Mutating a helical minibinder against a PAC domain-containing protein

The starting design was a 66-residue minibinder that laid two helices against a PAC domain-containing protein from a bioreactor metagenome. All structures and binding effects here were computed, not measured, and may be mistaken.

Target sequence: MKKIKDEFETFNRLAKGIAAQFGEKCEVVLHDYEQPFDHTIIAIENGHVTGRKIGDSSTNLGLEVMKGSTGGDDKYSYITQTKNGKILKSSTVYLRDEAGAAVGSLCINFDITDLKMAESSIRAITNSASQDTKEVITNDIGEMLEALIWQSIEYVGIPVAHMSREDKIKGLSFLEEKGAFLIKKSGDRVSKAYDISKYTLYNYLDDAKFLKSDNIEQQAKE

Starting binder: NVELIRKQMKEDKREMREEYERYVEEVRREGGGSEAKLEQARRIYKKDMEEYEEEMNELIEEARNQ

Backbone model:
């Protein structure tokens, strides 16, 4: 394959088939990277899941993962979140030319929000004081941390790859105010998400606390 | 199981040390090592290593009891 259009009907029919198989909560998107980066969507099924349509320029922060994965391995069954808080189980398949360069992608965004709510309700009834209870709590805490991280990036409004030091401090301050760092090993996960070392992370958090304390002192002196 | 856990510990400790060393080098390249930043990094590294070893020792003990 040299271009997405060479195989468009095949990929479009696959997108329709996948969407039909899993229903209206399963969004399937076909990207053509020959299009301008703000118009890459050439086919979409169930676009209401993310609020997107053919020709859309939307760089939803939860979907920036697709852009950052250009040239890398396919990514399956990863968790993302929309701006309005939907939890998606997503997969990205890169479509490559004969040289291995990504010329497009097929993305599946399955809205699992209702399934997670149902799972939580089932666990509330079937829970015991066993290992299963411990595993459930740990998974819920991990999902909460991922949601908070995503919310912090959305709060900053800039993709992590484009964030300045000050932008990152803003997002980290949001996370501290929400109590994210009370979660065990949150520093490891947050530093990875913000593409900084954990040492830089804690340095930035100290800067955030110092600046906040300085602002309060200045306001009191008025 | 114990042997596999120990192999993982060795690799993880190596990665933790390399991340620490890269940060220390970065601070020094900024044209004047801040003693406060270096001391903070040392405390974080030491704490992380201690907590990691405690967690992995618990896993080793569990593996031995199975």
């Amino acid at each position: 394959m040299k271009k997405i259009k060479d195989e468009f009907e095949t990929f479009n029919r696959l997108a329709k088939g996948i969407a039909a198989q899993f229903g209206e909560k399963c969004e399937v998107v076909l990207h053509d990277y020959e299009q301008p980066f703000d118009h890459t969507i050439i086919a979409i099924e169930n676009g209401h899941v993310t609020g997107r349509k053919i020709g859309d320029s939307s760089t939803n922060l939860g979907l920036e993962v697709m852009k950052g994965s250009t040239g890398g391995d396919d990514k399956y069954s990863y968790i993302t979140q929309t701006k309005n808080g939907k939890i998606l189980k997503s997969s990205t398949v890169y479509l490559r030319d004969e040289a291995g360069a990504a010329v497009g992608s097929l993305c599946i965004n399955f809205d699992i929000t209702d399934l997670k709510m149902a799972e939580s309700s089932i666990r509330a009834i079937t829970n015991s004081a066993s290992q299963d209870t411990k595993e459930v709590i740990t998974n819920d805490i991990g999902e909460m941390l991922e949601a908070l991280i995503w919310q912090s990036i959305e709060y900053v409004g800039i993709p992590v790859a484009h964030m300045s030091r000050e932008d990152k401090i803003k997002g980290l301050s949001f996370l501290e105010e929400k109590g994210a760092f009370l979660i065990k090993k949150s520093g490891d996960r947050v530093s990875k998400a913000y593409d900084i070392s954990k040492y830089t992370l804690y340095n930035y958090l100290d800067d955030a606390k110092f600046l906040k304390s300085d602002n309060i002192e200045q306001q009191a002196k008025e | 199981n114990v042997e596999l856990i120990r192999k993982q510990m060795k690799e993880d400790k190596r990665e933790m040390r390399e991340e620490y060393e890269r940060y220390v080098e970065e601070v020094r390249r900024e044209g004047g090592g801040s003693e406060a930043k270096l001391e903070q990094a040392r405390r974080i590294y030491k704490k992380d290593m201690e907590e990691y070893e405690e967690e992995m020792n618990e896993l080793i003990e569990e593996a031995r009891n199975q």

The binder's Glu19, Tyr20 and Tyr23 on helix 1, and Ala41, Ile44 and Tyr45 on helix 2, surrounded the target's Tyr199. Polar contacts ran along helix 2, from Gln40 to the target's Asp206, Asp48 to Lys198, and Glu55 to Lys184 and Lys185. Throughout, residues numbered above 66 are the target's and the rest are the binder's. Each step was compared with the baseline, the best design up to that point.

Step 1 put tyrosine in place of Ala41, which rested against Tyr199. Predicted affinity fell, and the variant could not be placed reliably on the target. Probably there was too little room for a second ring.

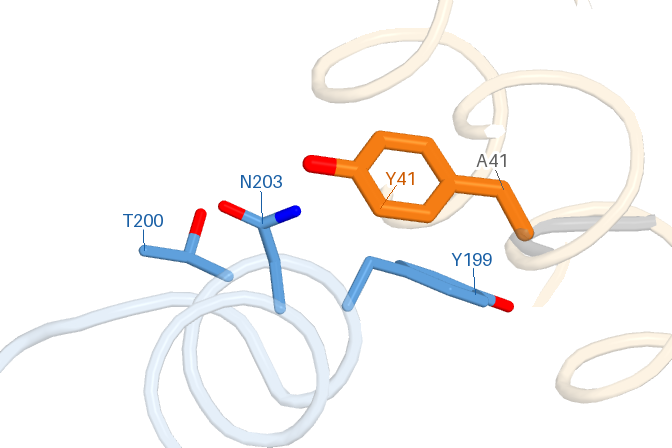
Tyrosine in place of Ala41 near Tyr199, Thr200 and Asn203, with the old side chain gray, the new one orange and target residues blue. In every panel, a dashed line is a polar contact in that particular model; the text goes by what most predictions agree on, which may be fewer bonds.

Step 2 combined arginine in place of Glu15, histidine in place of Tyr23, alanine in place of Asp48 and methionine in place of Glu58. Tyr23 had touched Tyr199 and Thr200, Asp48 had paired with Lys198 while lying near the like-charged Asp188, and neither glutamate had a lasting contact. The modelled interface improved, making this the baseline. In a shifted pose, Arg15 formed a salt bridge with Asp195, His23 hydrogen-bonded to Tyr199, and Ala48 nestled against Lys198, Tyr199 and Tyr202, while Met58 stayed free. A new charge pair and relief of repulsion may both have helped, but no mutation could be credited individually.

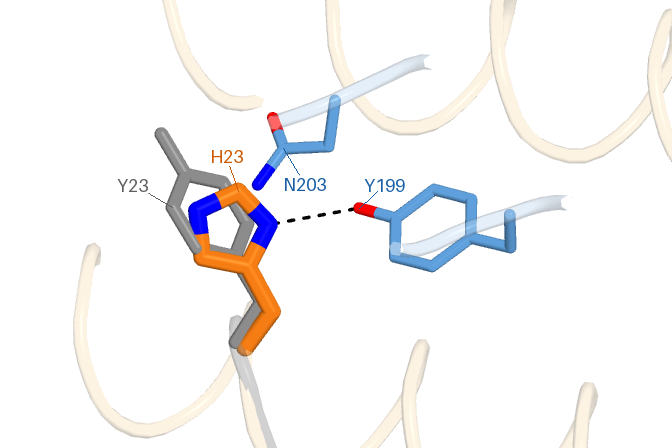
Histidine in place of Tyr23, beside Tyr199 and Asn203.

Step 3 tried glutamate in place of Lys13, glutamine in place of Glu21, glutamate in place of His23 and valine in place of Glu51. The first two had no regular target partner, whereas His23 hydrogen-bonded to Tyr199 and Glu51 to Tyr202. The variant scored far below the baseline, with no dependable binding mode. Disturbing both tyrosine contacts was a plausible cause.

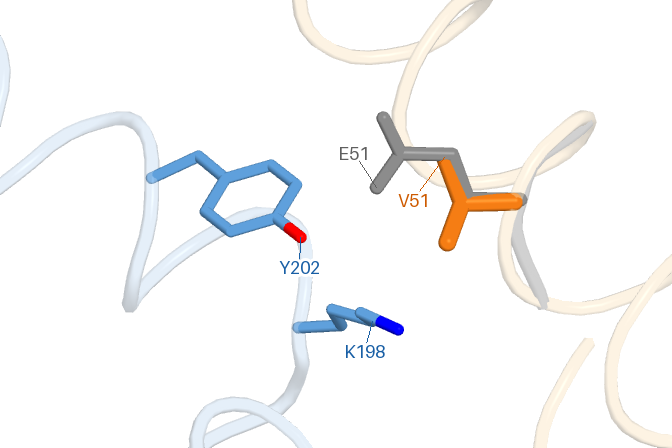
Valine in place of Glu51, near Lys198 and Tyr202.

Step 4 placed histidine in place of Tyr45, another neighbor of Tyr199. This was predicted to be very harmful, and left the binder's position uncertain. The smaller, more polar ring probably covered Tyr199 less well.

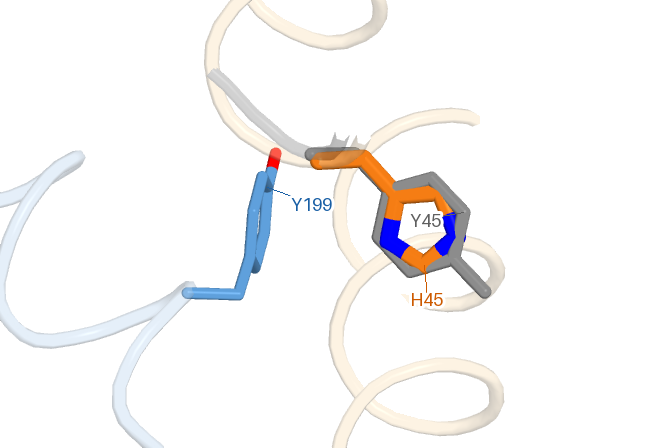
Histidine in place of Tyr45, next to Tyr199.

Step 5 brought serine in place of Glu19, glutamate in place of Tyr45 and isoleucine in place of Glu51. The originals had hydrogen-bonded to Ser197 and Thr200, leaned on Tyr199, and hydrogen-bonded to Tyr202, respectively. Predicted affinity dropped steeply, and no convincing complex emerged. Losing Tyr45 might have been enough, given step 4, though the other mutations could have contributed.

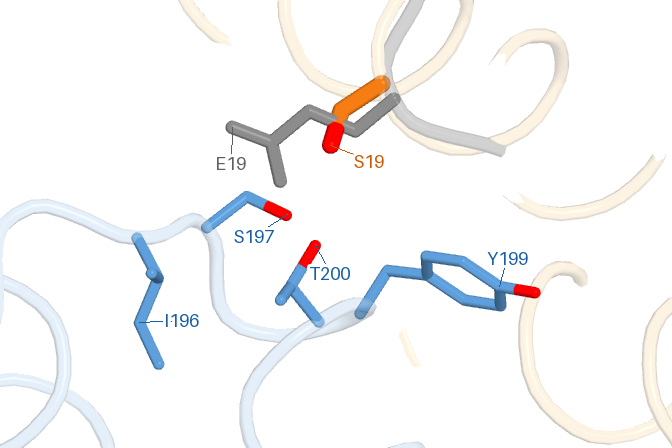
Serine in place of Glu19, near Ile196, Ser197, Tyr199 and Thr200.

Step 6 used arginine in place of Ala48, which sat among Lys198, Tyr199 and Tyr202. The mutation was expected to reduce affinity greatly, and the docking became unreliable. A long cationic side chain would likely be crowded there and repelled by Lys198.

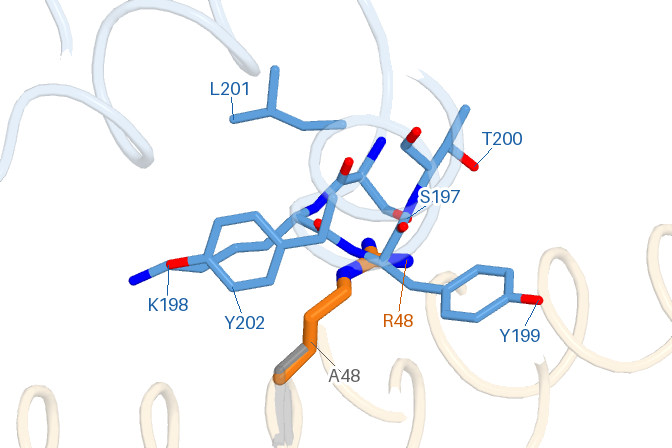
Arginine in place of Ala48, among Lys198, Tyr199 and Tyr202.

Step 7 introduced arginine in place of Gln40, a hydrogen-bond partner of Asp206. Predicted affinity rose, and the mutation joined the baseline. Arg40 made a salt bridge with that aspartate, so the gain probably came from adding charge attraction to an existing polar contact.

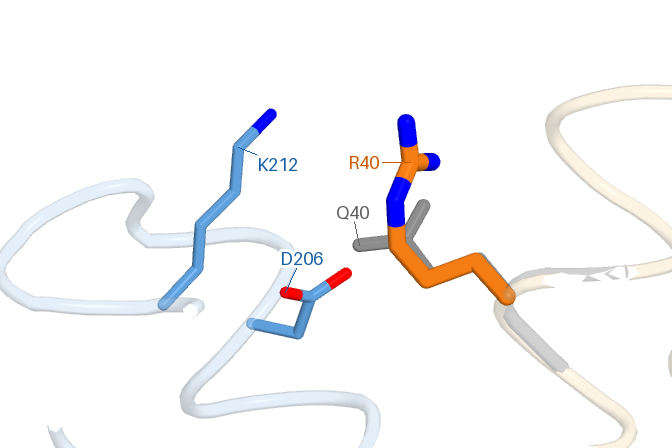
Arginine in place of Gln40, with Asp206 and Lys212.

Step 8 tested valine in place of Glu51 alone. The glutamate now had a salt bridge to Lys198 as well as its hydrogen bond and packing with Tyr202. The modelled interface deteriorated severely, leaving no trustworthy placement. Valine could make neither polar bond, which presumably mattered in these surroundings.

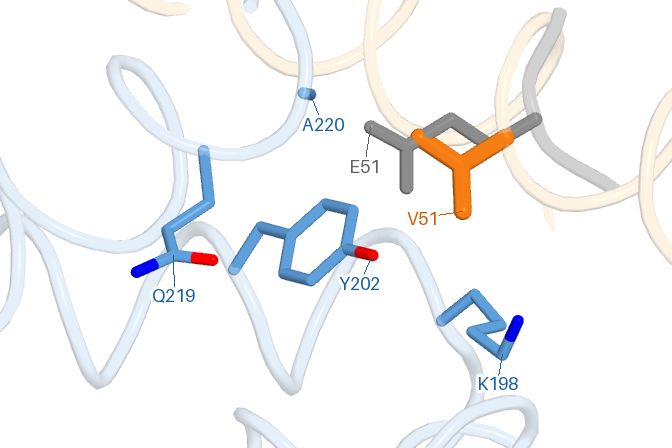
Valine in place of Glu51, with Lys198, Tyr202, Gln219 and Ala220.

Step 9 had lysine in place of Glu51, the same partner of Lys198 and Tyr202. It scored far below the baseline, and its orientation was unresolved. Reversing the charge likely turned attraction to Lys198 into repulsion.

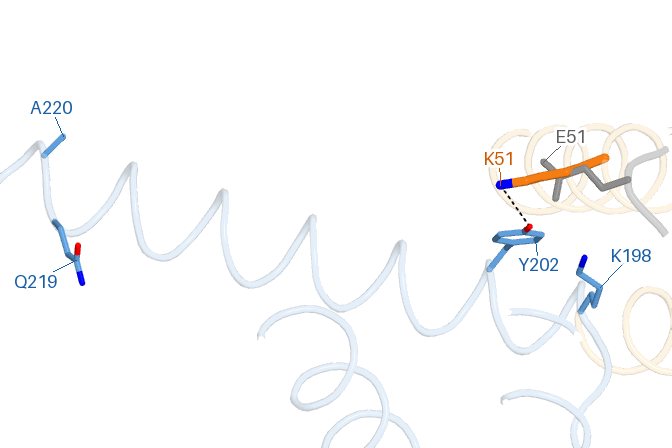
Lysine in place of Glu51, with Lys198, Tyr202, Gln219 and Ala220.

Step 10 restored aspartate in place of Ala48, whose methyl group met Lys198, Tyr199 and Tyr202. The reversion was predicted to be highly harmful and gave no credible complex. The starting design had accommodated aspartate, so the shifted pose may have left less room for a charged group. Together with step 6, this suggested a preference for something small and neutral.

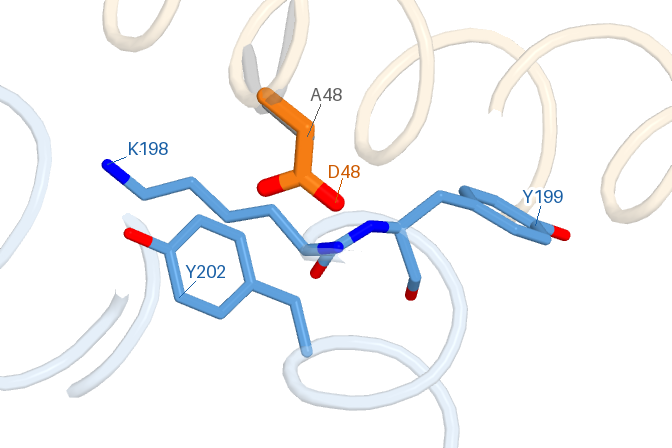
Aspartate in place of Ala48, among Lys198, Tyr199 and Tyr202.

Step 11 set tyrosine in place of Glu55, which by then lay near the like-charged Asp188. This was predicted to be harmless but no real help, so the baseline stood. The ring lay against Lys185 and Asp188, but Arg15, Glu19 and Ile44 each lost a contact, perhaps cancelling any benefit.

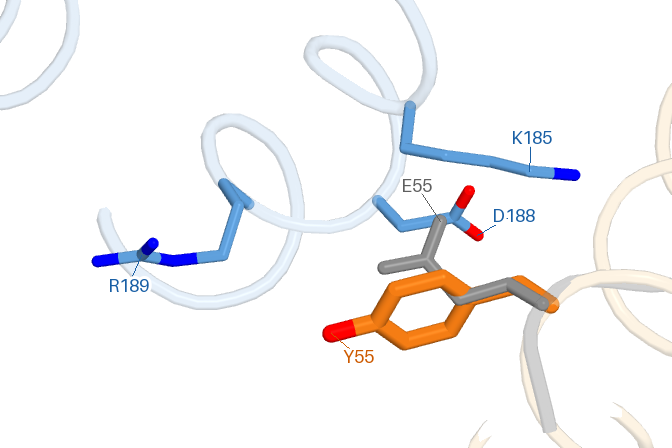
Tyrosine in place of Glu55, near Lys185, Asp188 and Arg189.

Step 12 joined serine in place of Arg15, valine in place of Ile44 and glutamate in place of Tyr52. Arg15 had engaged Asp195 and Ile196, Ile44 had spanned Tyr199, Tyr202 and Asp206, and Tyr52 had only grazed Asp188 and Lys198. Predicted affinity fell sharply. The pose moved, with Val44 keeping the isoleucine's partners but Ser15 losing hold of the target. Glu52 paired with Lys198 at the price of approaching Asp188. That repulsion and the missing arginine were both possible causes.

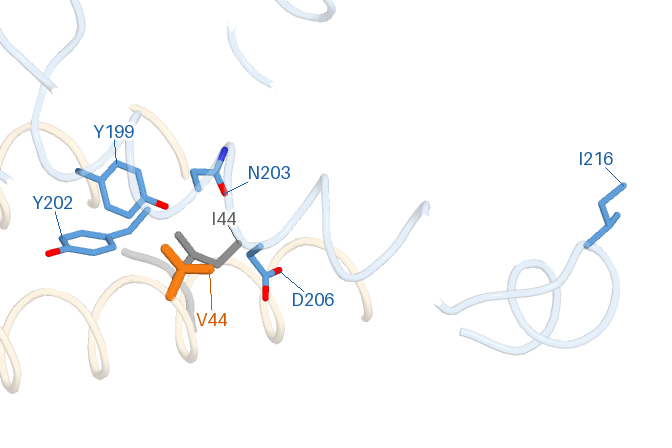
Valine in place of Ile44, with Tyr199, Tyr202, Asn203 and Asp206.

Step 13 combined asparagine in place of Asp12, arginine in place of Lys46 and asparagine in place of Tyr52. Of the originals, only Tyr52 reached the target, brushing Asp188 and Lys198. The set scored below the baseline. Asn52 just skimmed Lys198, the other two stayed unengaged, and Glu19 lost its bond to the Ser197 backbone. These small differences offered no clear explanation.

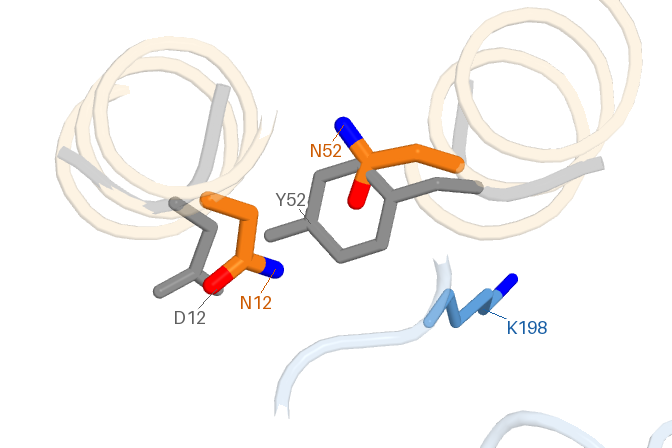
Asparagine in place of both Tyr52 and Asp12, with Lys198.

Step 14 put lysine in place of Ile44, which lay across Tyr199, Tyr202 and Asp206. The modelled interface deteriorated markedly. Lys44 gained a hydrogen bond to Asn203 and a salt bridge to Asp206, but gave up Tyr202. Hydrophobic cover for both tyrosines was apparently worth more than the new polar bonds.

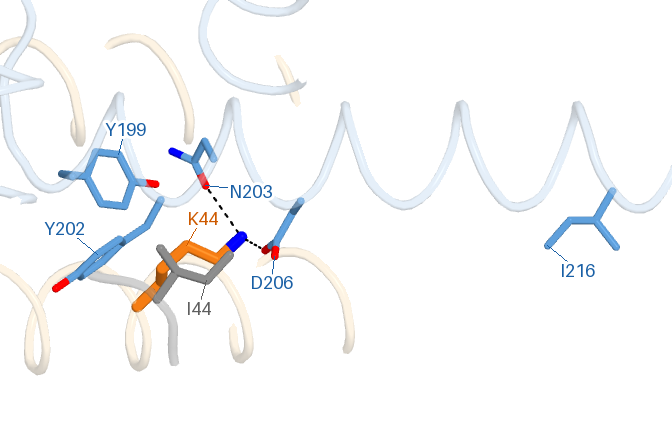
Lysine in place of Ile44, with Tyr199, Tyr202, Asn203 and Asp206.

Step 15 tried tryptophan in place of Arg15, which bonded to the side chain and backbone of Asp195 and touched Ile196. This was expected to reduce affinity. The indole lay along Asp195, Ile196 and Ser197, but that packing seemingly could not replace the salt bridge and hydrogen bond.

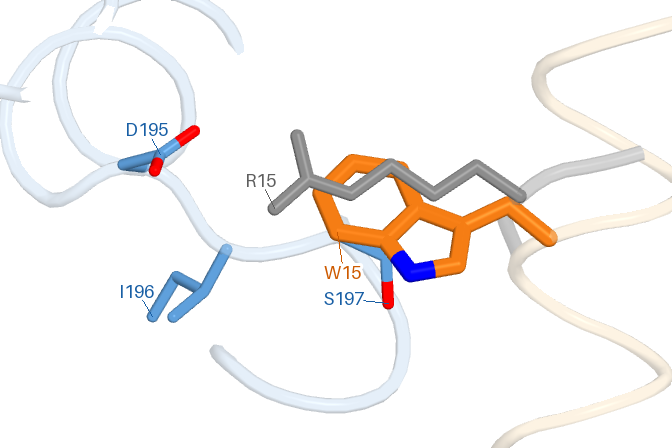
Tryptophan in place of Arg15, along Asp195, Ile196 and Ser197.

Step 16 united asparagine in place of Asp12, valine in place of Glu51 and asparagine in place of Tyr52. Asp12 had been unengaged, Glu51 had held Lys198 and Tyr202, and Tyr52 had lightly touched Asp188 and Lys198. Predicted affinity rose greatly, and this became the baseline. Val51 rested on Tyr202, Asn52 hydrogen-bonded to Lys198, and Asn12 brushed that lysine. Glu55 now formed a salt bridge with Lys198 too. Valine had been unfavorable alone, as had the asparagines alongside Arg46, so the mutations probably depended on each other. Other residues may have taken over Lys198, freeing position 51 for hydrophobic packing.

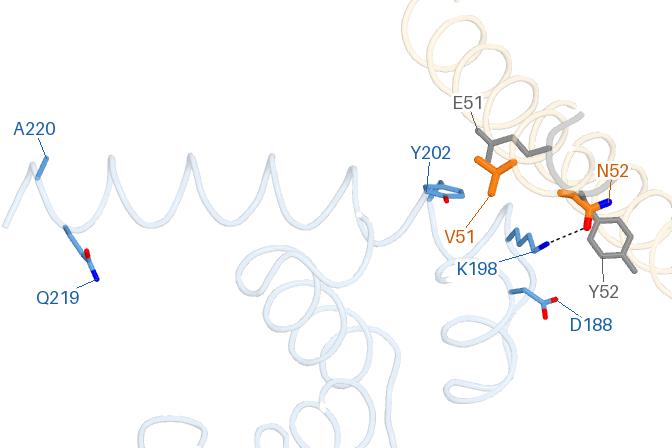
Valine in place of Glu51 and asparagine in place of Tyr52, near Asp188, Lys198 and Tyr202.

That design, carrying the mutations of steps 2, 7 and 16, was the best overall. It scored far above the start, and its interface was predicted with confidence.

Final binder: NVELIRKQMKENKRRMREEYERHVEEVRREGGGSEAKLERARRIYKKAMEVNEEEMNMLIEEARNQ

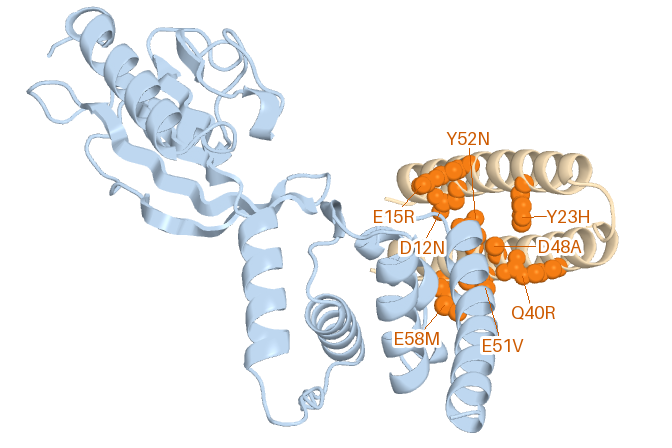
The final complex, with the target pale blue, the binder pale orange and side chains that differ from the start as orange spheres.

For this target, the predictions favored a snug, largely nonpolar cover over Tyr199 and Tyr202: a hydrophobic residue at binder position 44, tyrosine at 45, and small alanines at 41 and 48. Met16 and Tyr20 also lined Tyr199, with Glu19 and His23 supplying hydrogen bonds in that region. At the edges, arginine was favored at 40, facing Asp206 and Asp207, and at 15, although its Asp195 salt bridge was absent from the final model. Lys198 appeared to need a polar partner on helix 2, either Glu51 or Asn52 supported by Glu55, and Val51 was favored only alongside Asn12 and Asn52. The predictions argued against bulk at 41, charge at 44 or 48, lysine at 51, and giving up the tyrosine at 45.